The target is a phage tail assembly protein from Enterobacterales.

Target sequence: MEKHALLYGVKVGDKVHTDFMVRIPVVRDTIEALRLTDEACGTTEGAAAGMYYRVAVMAQAITALGDLPKEAITPELLLDELNDDDFDIIDAQIEAIKKKRMDSNSSSAVTEPSSSPSDGTASASSKSAE

Starting binder: SRRFLTAHLRAFFRIAENGPEDDMRIILRIVEEYFRGGRSDAMKQELFGDNEEEVRELRELLERRLAQ

A model of the two together, with the target as the first chain:
Amino acid sequence: MEKHALLYGVKVGDKVHTDFMVRIPVVRDTIEALRLTDEACGTTEGAAAGMYYRVAVMAQAITALGDLPKEAITPELLLDELNDDDFDIIDAQIEAIKKKRMDSNSSSAVTEPSSSPSDGTASASSKSAE
Amino acid sequence: SRRFLTAHLRAFFRIAENGPEDDMRIILRIVEEYFRGGRSDAMKQELFGDNEEEVRELRELLERRLAQ
Repeated sequence: MEKHALLYGVKVGDKVHTDFMVRIPVVRDTIEALRLTDEACGTTEGAAAGMYYRVAVMAQAITALGDLPKEAITPELLLDELNDDDFDIIDAQIEAIKKKRMDSNSSSAVTEPSSSPSDGTASASSKSAE
Repeated sequence: SRRFLTAHLRAFFRIAENGPEDDMRIILRIVEEYFRGGRSDAMKQELFGDNEEEVRELRELLERRLAQ
């Protein structure tokens, strides 16, 4: 699997971790993220719970972050140490993997590869926050 | 009508039909929040889209399964 680079990286102790790998989230990631969000926030409603959910899904989907053990890649780590631009970089890579899989299915060959890479708020809020 | 569902909603139906009870309870709580006024919530829109009728069907199925 190909590694990709963060812009700022995630600091743990004195080390900044800049390389990452991701996979497409699966249903188990959604369920776990919902459970973690409800436990941490006491609800799944509202902007704070929504952000927790998004970073929880992302924490599940990250398969490598520098040399951190997988269990260290937690929603709390990402909330505390992941820059917004780097969140968008990881999210964009997940979307790129989805588009590549969709293109290999050929049924979408006439549509543009992504309907929303330039959707005005390509960061975490409008399209990726879903 | 399920062909236009979000991927999440389709997966939630599969869990409601054949999944573990703990997963069903999590999904039911989310669905209850959705109807309690969470329809405009960004997470709920990502999970369910504009599929309110199907989410109502999901709630009914979960309630039946969990009452079992």

All structures and binding effects described here are computed predictions, not experimental measurements.

Round 1 makes the binder mutations I15W and I27W, which are predicted to be strongly deleterious against the reference, the best design so far and initially the starting binder. Both isoleucines, from helices 1 and 2, rest on target I31. The variant cannot be placed reliably, so crowding by the tryptophans is only an inference.

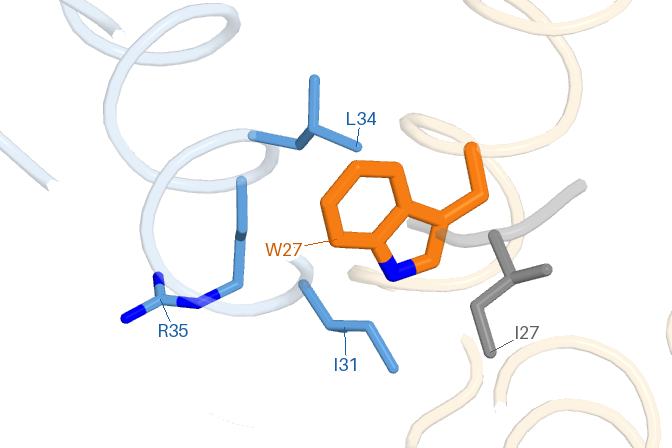
I27W near target I31, L34 and R35, with the old side chain gray, the new one orange and target residues blue. Throughout, dashed lines are the polar contacts of just the one model drawn; only those that persist from model to model count as bonds in the text.

Round 2 pairs D23Q with E33R and is predicted to be severely deleterious. In the reference, binder D23 forms a salt bridge with target R28, while E33 hydrogen-bonds to target T43 and T44. Both carboxylates go, and no dependable structure shows which loss matters.

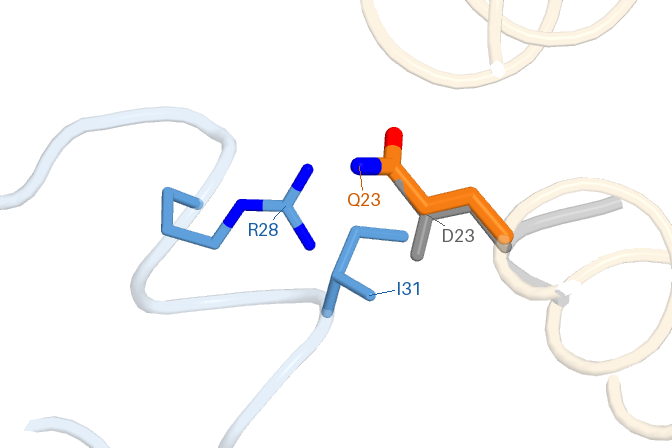
D23Q, overlaid on the reference pose, beside target R28 and I31.

In round 3, E33R alone is predicted to be strongly deleterious, so it needs no help from D23Q to do harm. The binding geometry is uncertain, but arginine's side chain cannot accept hydrogen bonds, which the target's threonine loop may require.

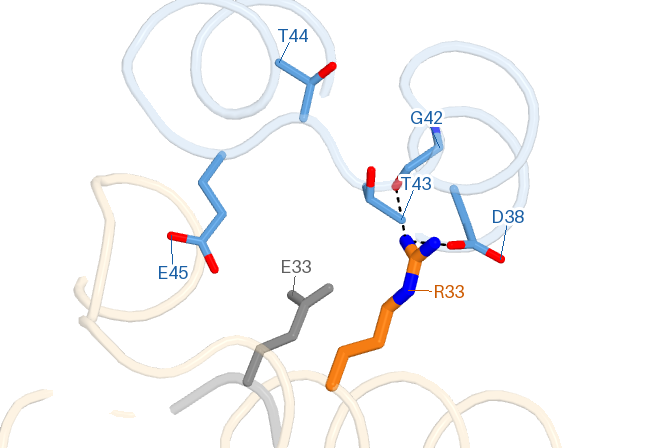
E33R beside target D38 and loop residues G42 to E45.

Round 4 combines R29H and E33I, with a highly deleterious predicted effect. Binder R29 originally forms a salt bridge with target D38. Mostly uncharged histidine is a poor substitute, and isoleucine offers the loop no polar group, though the variant has no reliable placement to confirm either explanation.

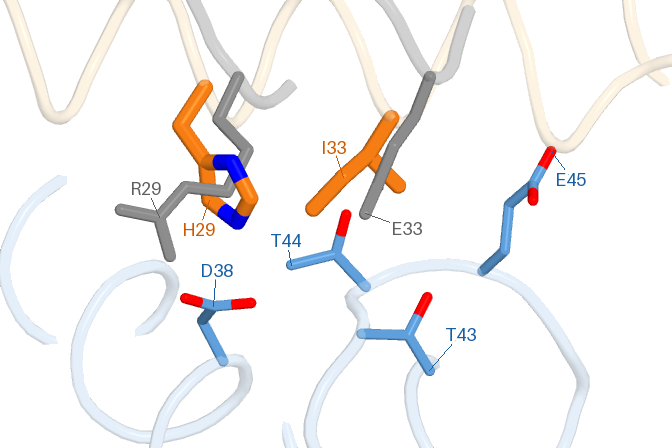
R29H and E33I, overlaid on the reference pose, near target D38, T43, T44 and E45.

F12Y and M43F, in round 5, are predicted to be strongly deleterious. Binder F12 lies against target T30 and I31, and binder M43 against target L34, T44 and Y53. An added hydroxyl or a rigid ring might fit poorly, but the new contacts are unresolved.

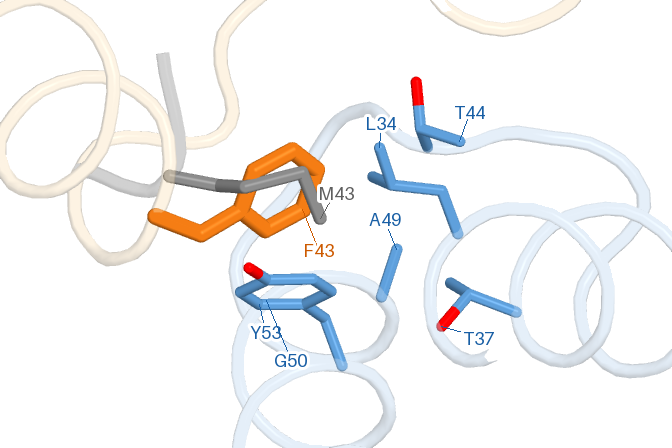
M43F among target L34, T44, G50 and Y53.

Round 6 introduces I27S and E33Y, and the prediction is severely deleterious. The pair shrinks a hydrophobic partner of target I31 and removes the carboxylate that bonds to target T44. No clear binding mode emerges.

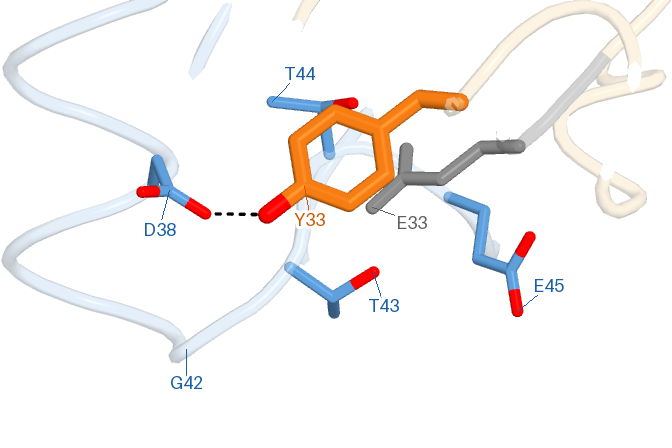
E33Y near target D38, T43, T44 and E45.

For round 7, I26D with M43T is predicted to be deleterious. Binder I26 and M43 both cover target L34, so a charge and a shorter side chain plausibly erode that nonpolar contact. The modelled complex is too uncertain to say more.

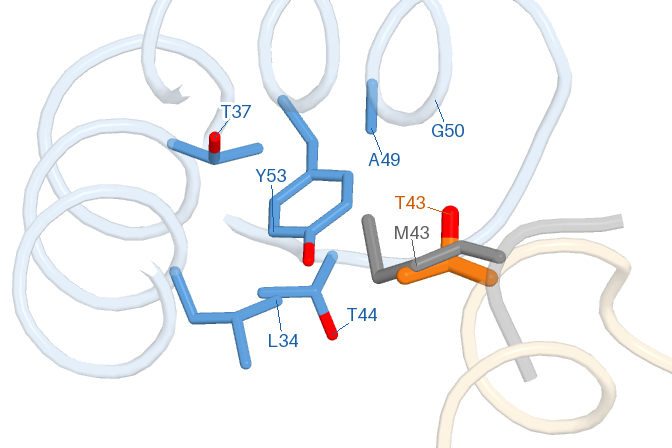
M43T among target L34, T44, G50 and Y53.

Round 8 tests E33D, which is predicted to be beneficial and enters the reference. Aspartate keeps the hydrogen bonds to target T44, including its backbone, and gives up the one to T43. It still lies near a negative charge, target E45, so a better fit of the shorter carboxylate seems a likelier cause than escape from repulsion.

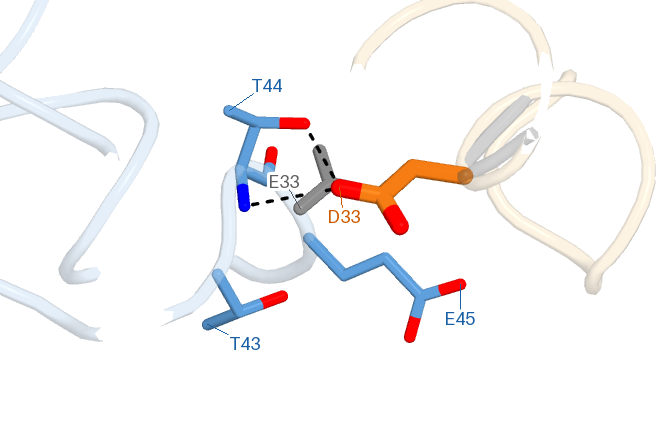
E33D beside target T43, T44 and E45, with the old binder overlaid on the new pose.

In round 9, R29K and K44H are together predicted to be beneficial, and both are carried forward. Lysine preserves the salt bridge to target D38. Binder H44 hydrogen-bonds to target T44 and also leans against it, where K44 bonded only to its backbone. That packing may help, but neither mutation is tested alone.

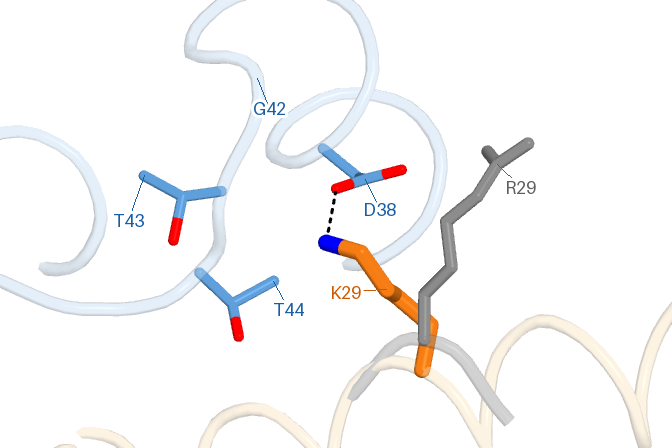
R29K near target D38, G42, T43 and T44.

Round 10 brings I30S and H44M, a pair predicted to be beneficial, giving a new reference. Binder S30 still touches target L34 but no longer reaches T44. Binder M44 trades histidine's hydrogen bond for packing across target T44 and E45. The acid close to target E45 is now binder D41 instead of D33. Methionine may suit the loop surface, although the gain belongs to the pair.

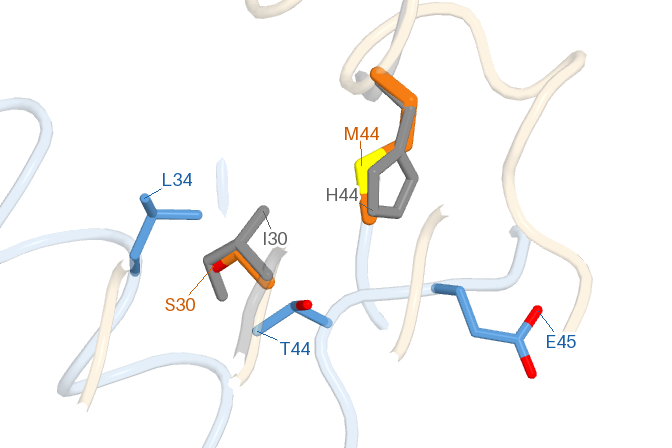
I30S and H44M with target L34, T44 and E45.

D23S and M44V follow in round 11 and are predicted to be strongly deleterious. Serine loses the salt bridge to target R28 and only grazes I31, while valine makes no lasting contact with the target. Both side chains appear too short for their former roles.

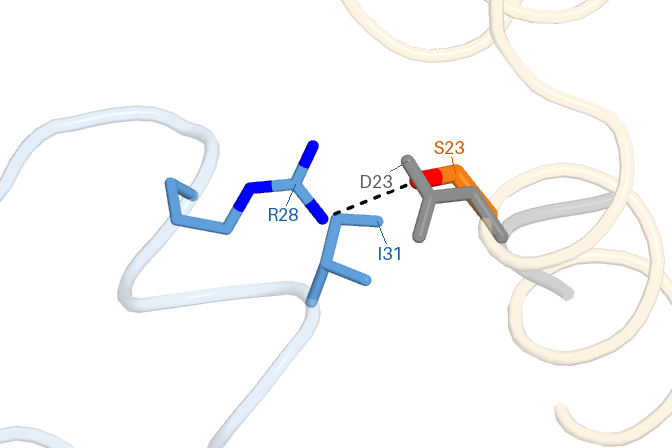
D23S beside target R28 and I31.

Round 12, I15V, is predicted to be neutral, and the reference stands. Valine scarcely reaches target I31, and binder F12 and I27 also lose contact with that residue. The contacts do not explain why this costs so little.

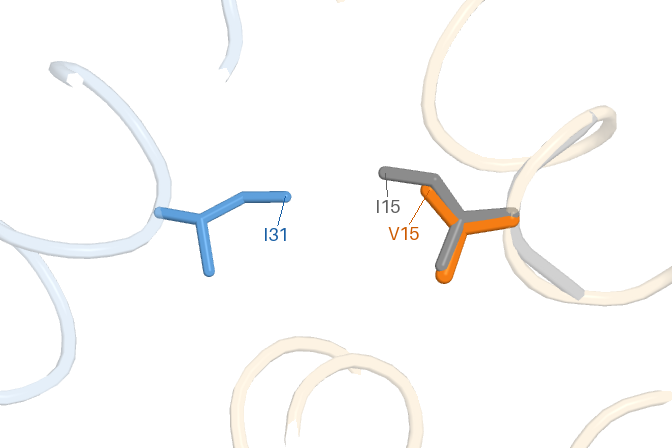
I15V and target I31, with the old binder overlaid on the new pose.

The predicted effect of K29Y, in round 13, is deleterious. Lysine pairs with target D38 and hydrogen-bonds to the backbone of target G42, whereas tyrosine merely brushes D38 and T44. Since arginine also forms the salt bridge, a flexible, positive side chain seems to suit this site.

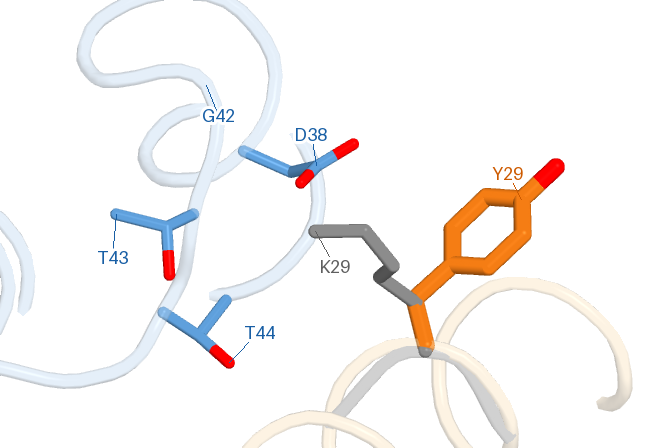
K29Y near target D38, G42, T43 and T44.

Round 14 combines S30V with L47F; the pair is predicted to be neutral and is not kept. Both positions retain contact with target L34, with valine adding target T44 and phenylalanine adding T30 and Y53. Losses may offset this: binder H8 stops hydrogen-bonding to target T30, and binder M44 leaves target T44.

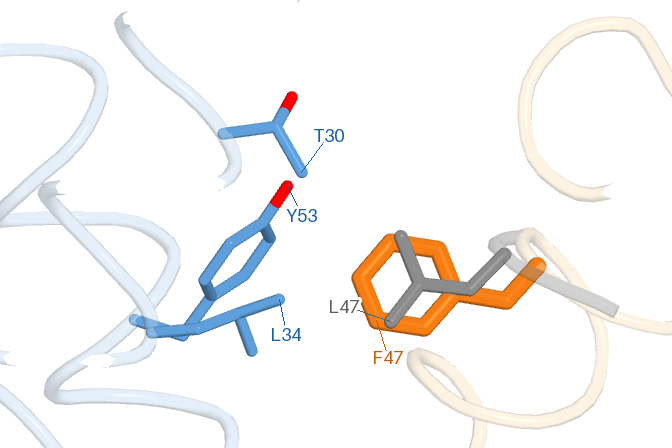
L47F among target T30, L34 and Y53.

In round 15, F12L is predicted to be highly deleterious. Phenylalanine spans target T30 and I31, but leucine makes only glancing contact with I31. Hydrophobicity alone appears insufficient without the ring's reach and flat face.

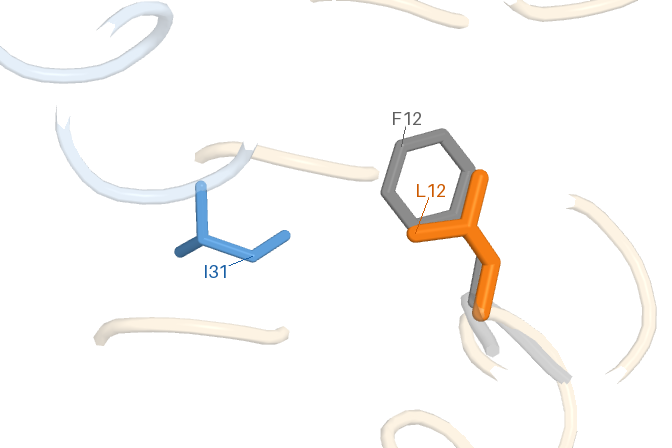
F12L and target I31, with the old binder overlaid on the new pose.

Round 16 makes A11I and R36V, with a strongly deleterious predicted result. Isoleucine meets target V27 as alanine does, while valine forfeits the salt bridge to target E45. Binder M43 also parts from target L34. The lost charge pair is a plausible cause, though extra bulk at binder position 11 cannot be excluded.

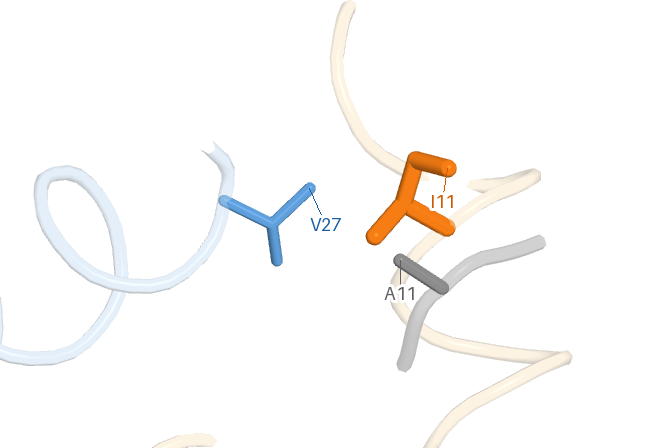
A11I beside target V27.

D33N, in round 17, is predicted to be severely deleterious. Asparagine keeps a hydrogen bond to target T44 but loses the one to its backbone. Binder D41 also loses its bond to the backbone of target G46, and binder M43 its contact with target L34. With size almost unchanged, the carboxylate itself seems to hold the loop in register.

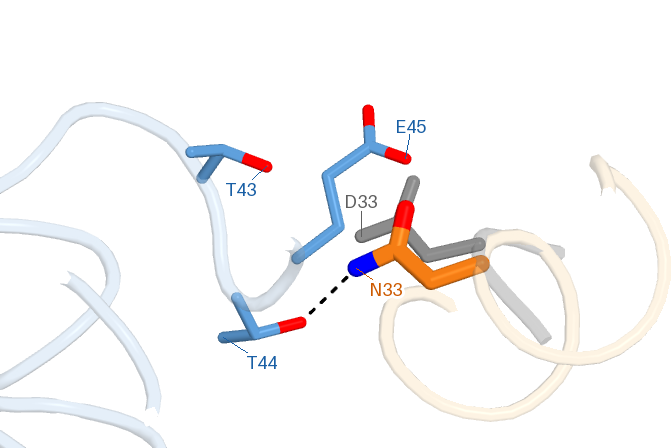
D33N beside target T43, T44 and E45, with the old binder overlaid on the new pose.

Round 18 joins D23Y to K29S and is predicted to be deleterious. Tyrosine stays against target I31 and hydrogen-bonds to R28, while serine hardly reaches target D38. Both salt bridges are gone, which may explain why the binder shifts on the target.

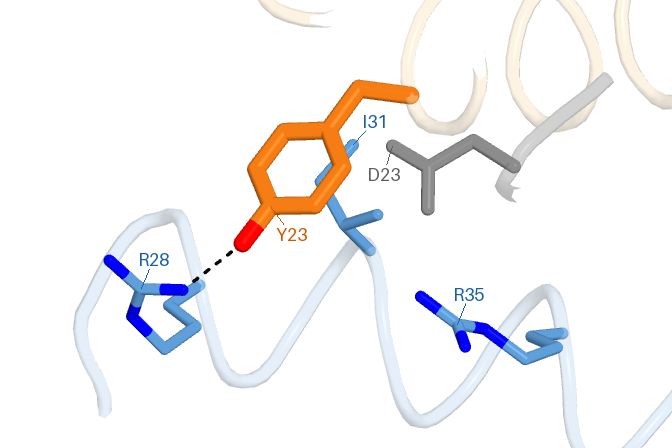
D23Y near target R28, I31 and R35.

In round 19, R36F and L47Y are predicted to be strongly deleterious. Phenylalanine loses the salt bridge to target E45. Tyrosine keeps target L34 and adds Y53, but binder M43 slips off L34. The resemblance to round 16 suggests that binder R36 matters, although neither round isolates it.

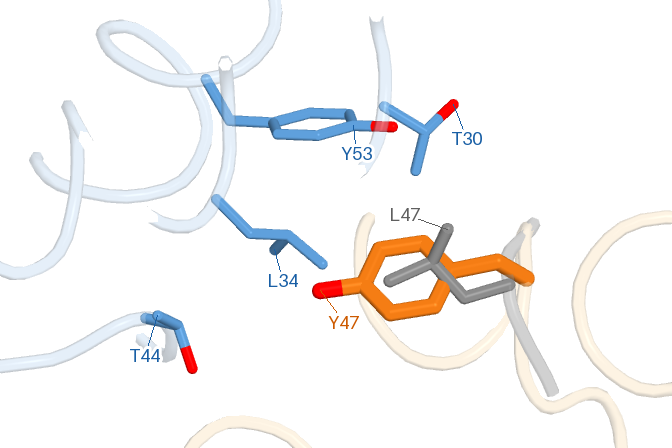
L47Y among target T30, L34, T44 and Y53.

The best design overall comes from round 10. It carries R29K, I30S, E33D and K44M, a set predicted to be strongly beneficial relative to the start.

Final binder: SRRFLTAHLRAFFRIAENGPEDDMRIILKSVEDYFRGGRSDAMMQELFGDNEEEVRELRELLERRLAQ

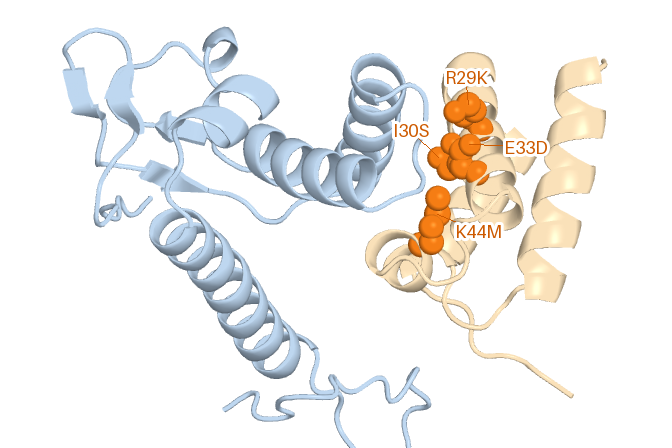
The final complex, with the target pale blue, the binder pale orange and side chains that differ from the start as orange spheres.

The predictions favor a binder that covers the target's helical patch of V27, T30, I31 and L34 with mostly nonpolar side chains. Binder A11, F12, I15, I26, I27, M43 and L47 supply that cover, and H8 adds a hydrogen bond. Phenylalanine is preferred at position 12, whereas position 15 tolerates valine and a small serine suffices at 30. Around this patch, the favored binder complements the target's charges: its D23 meets target R28, its K29 meets D38 and its R36 meets E45.

At the target loop, the clearest predicted preference is for aspartate at binder position 33, bonded to target T44 and its backbone, with binder D41 reaching target G46 and binder M44 lying alongside. The predictions argue against lengthening, neutralizing or reversing that aspartate, shrinking F12, giving up the salt bridges or placing a pair of tryptophans at target I31. Added packing alone is no assurance of better predicted binding.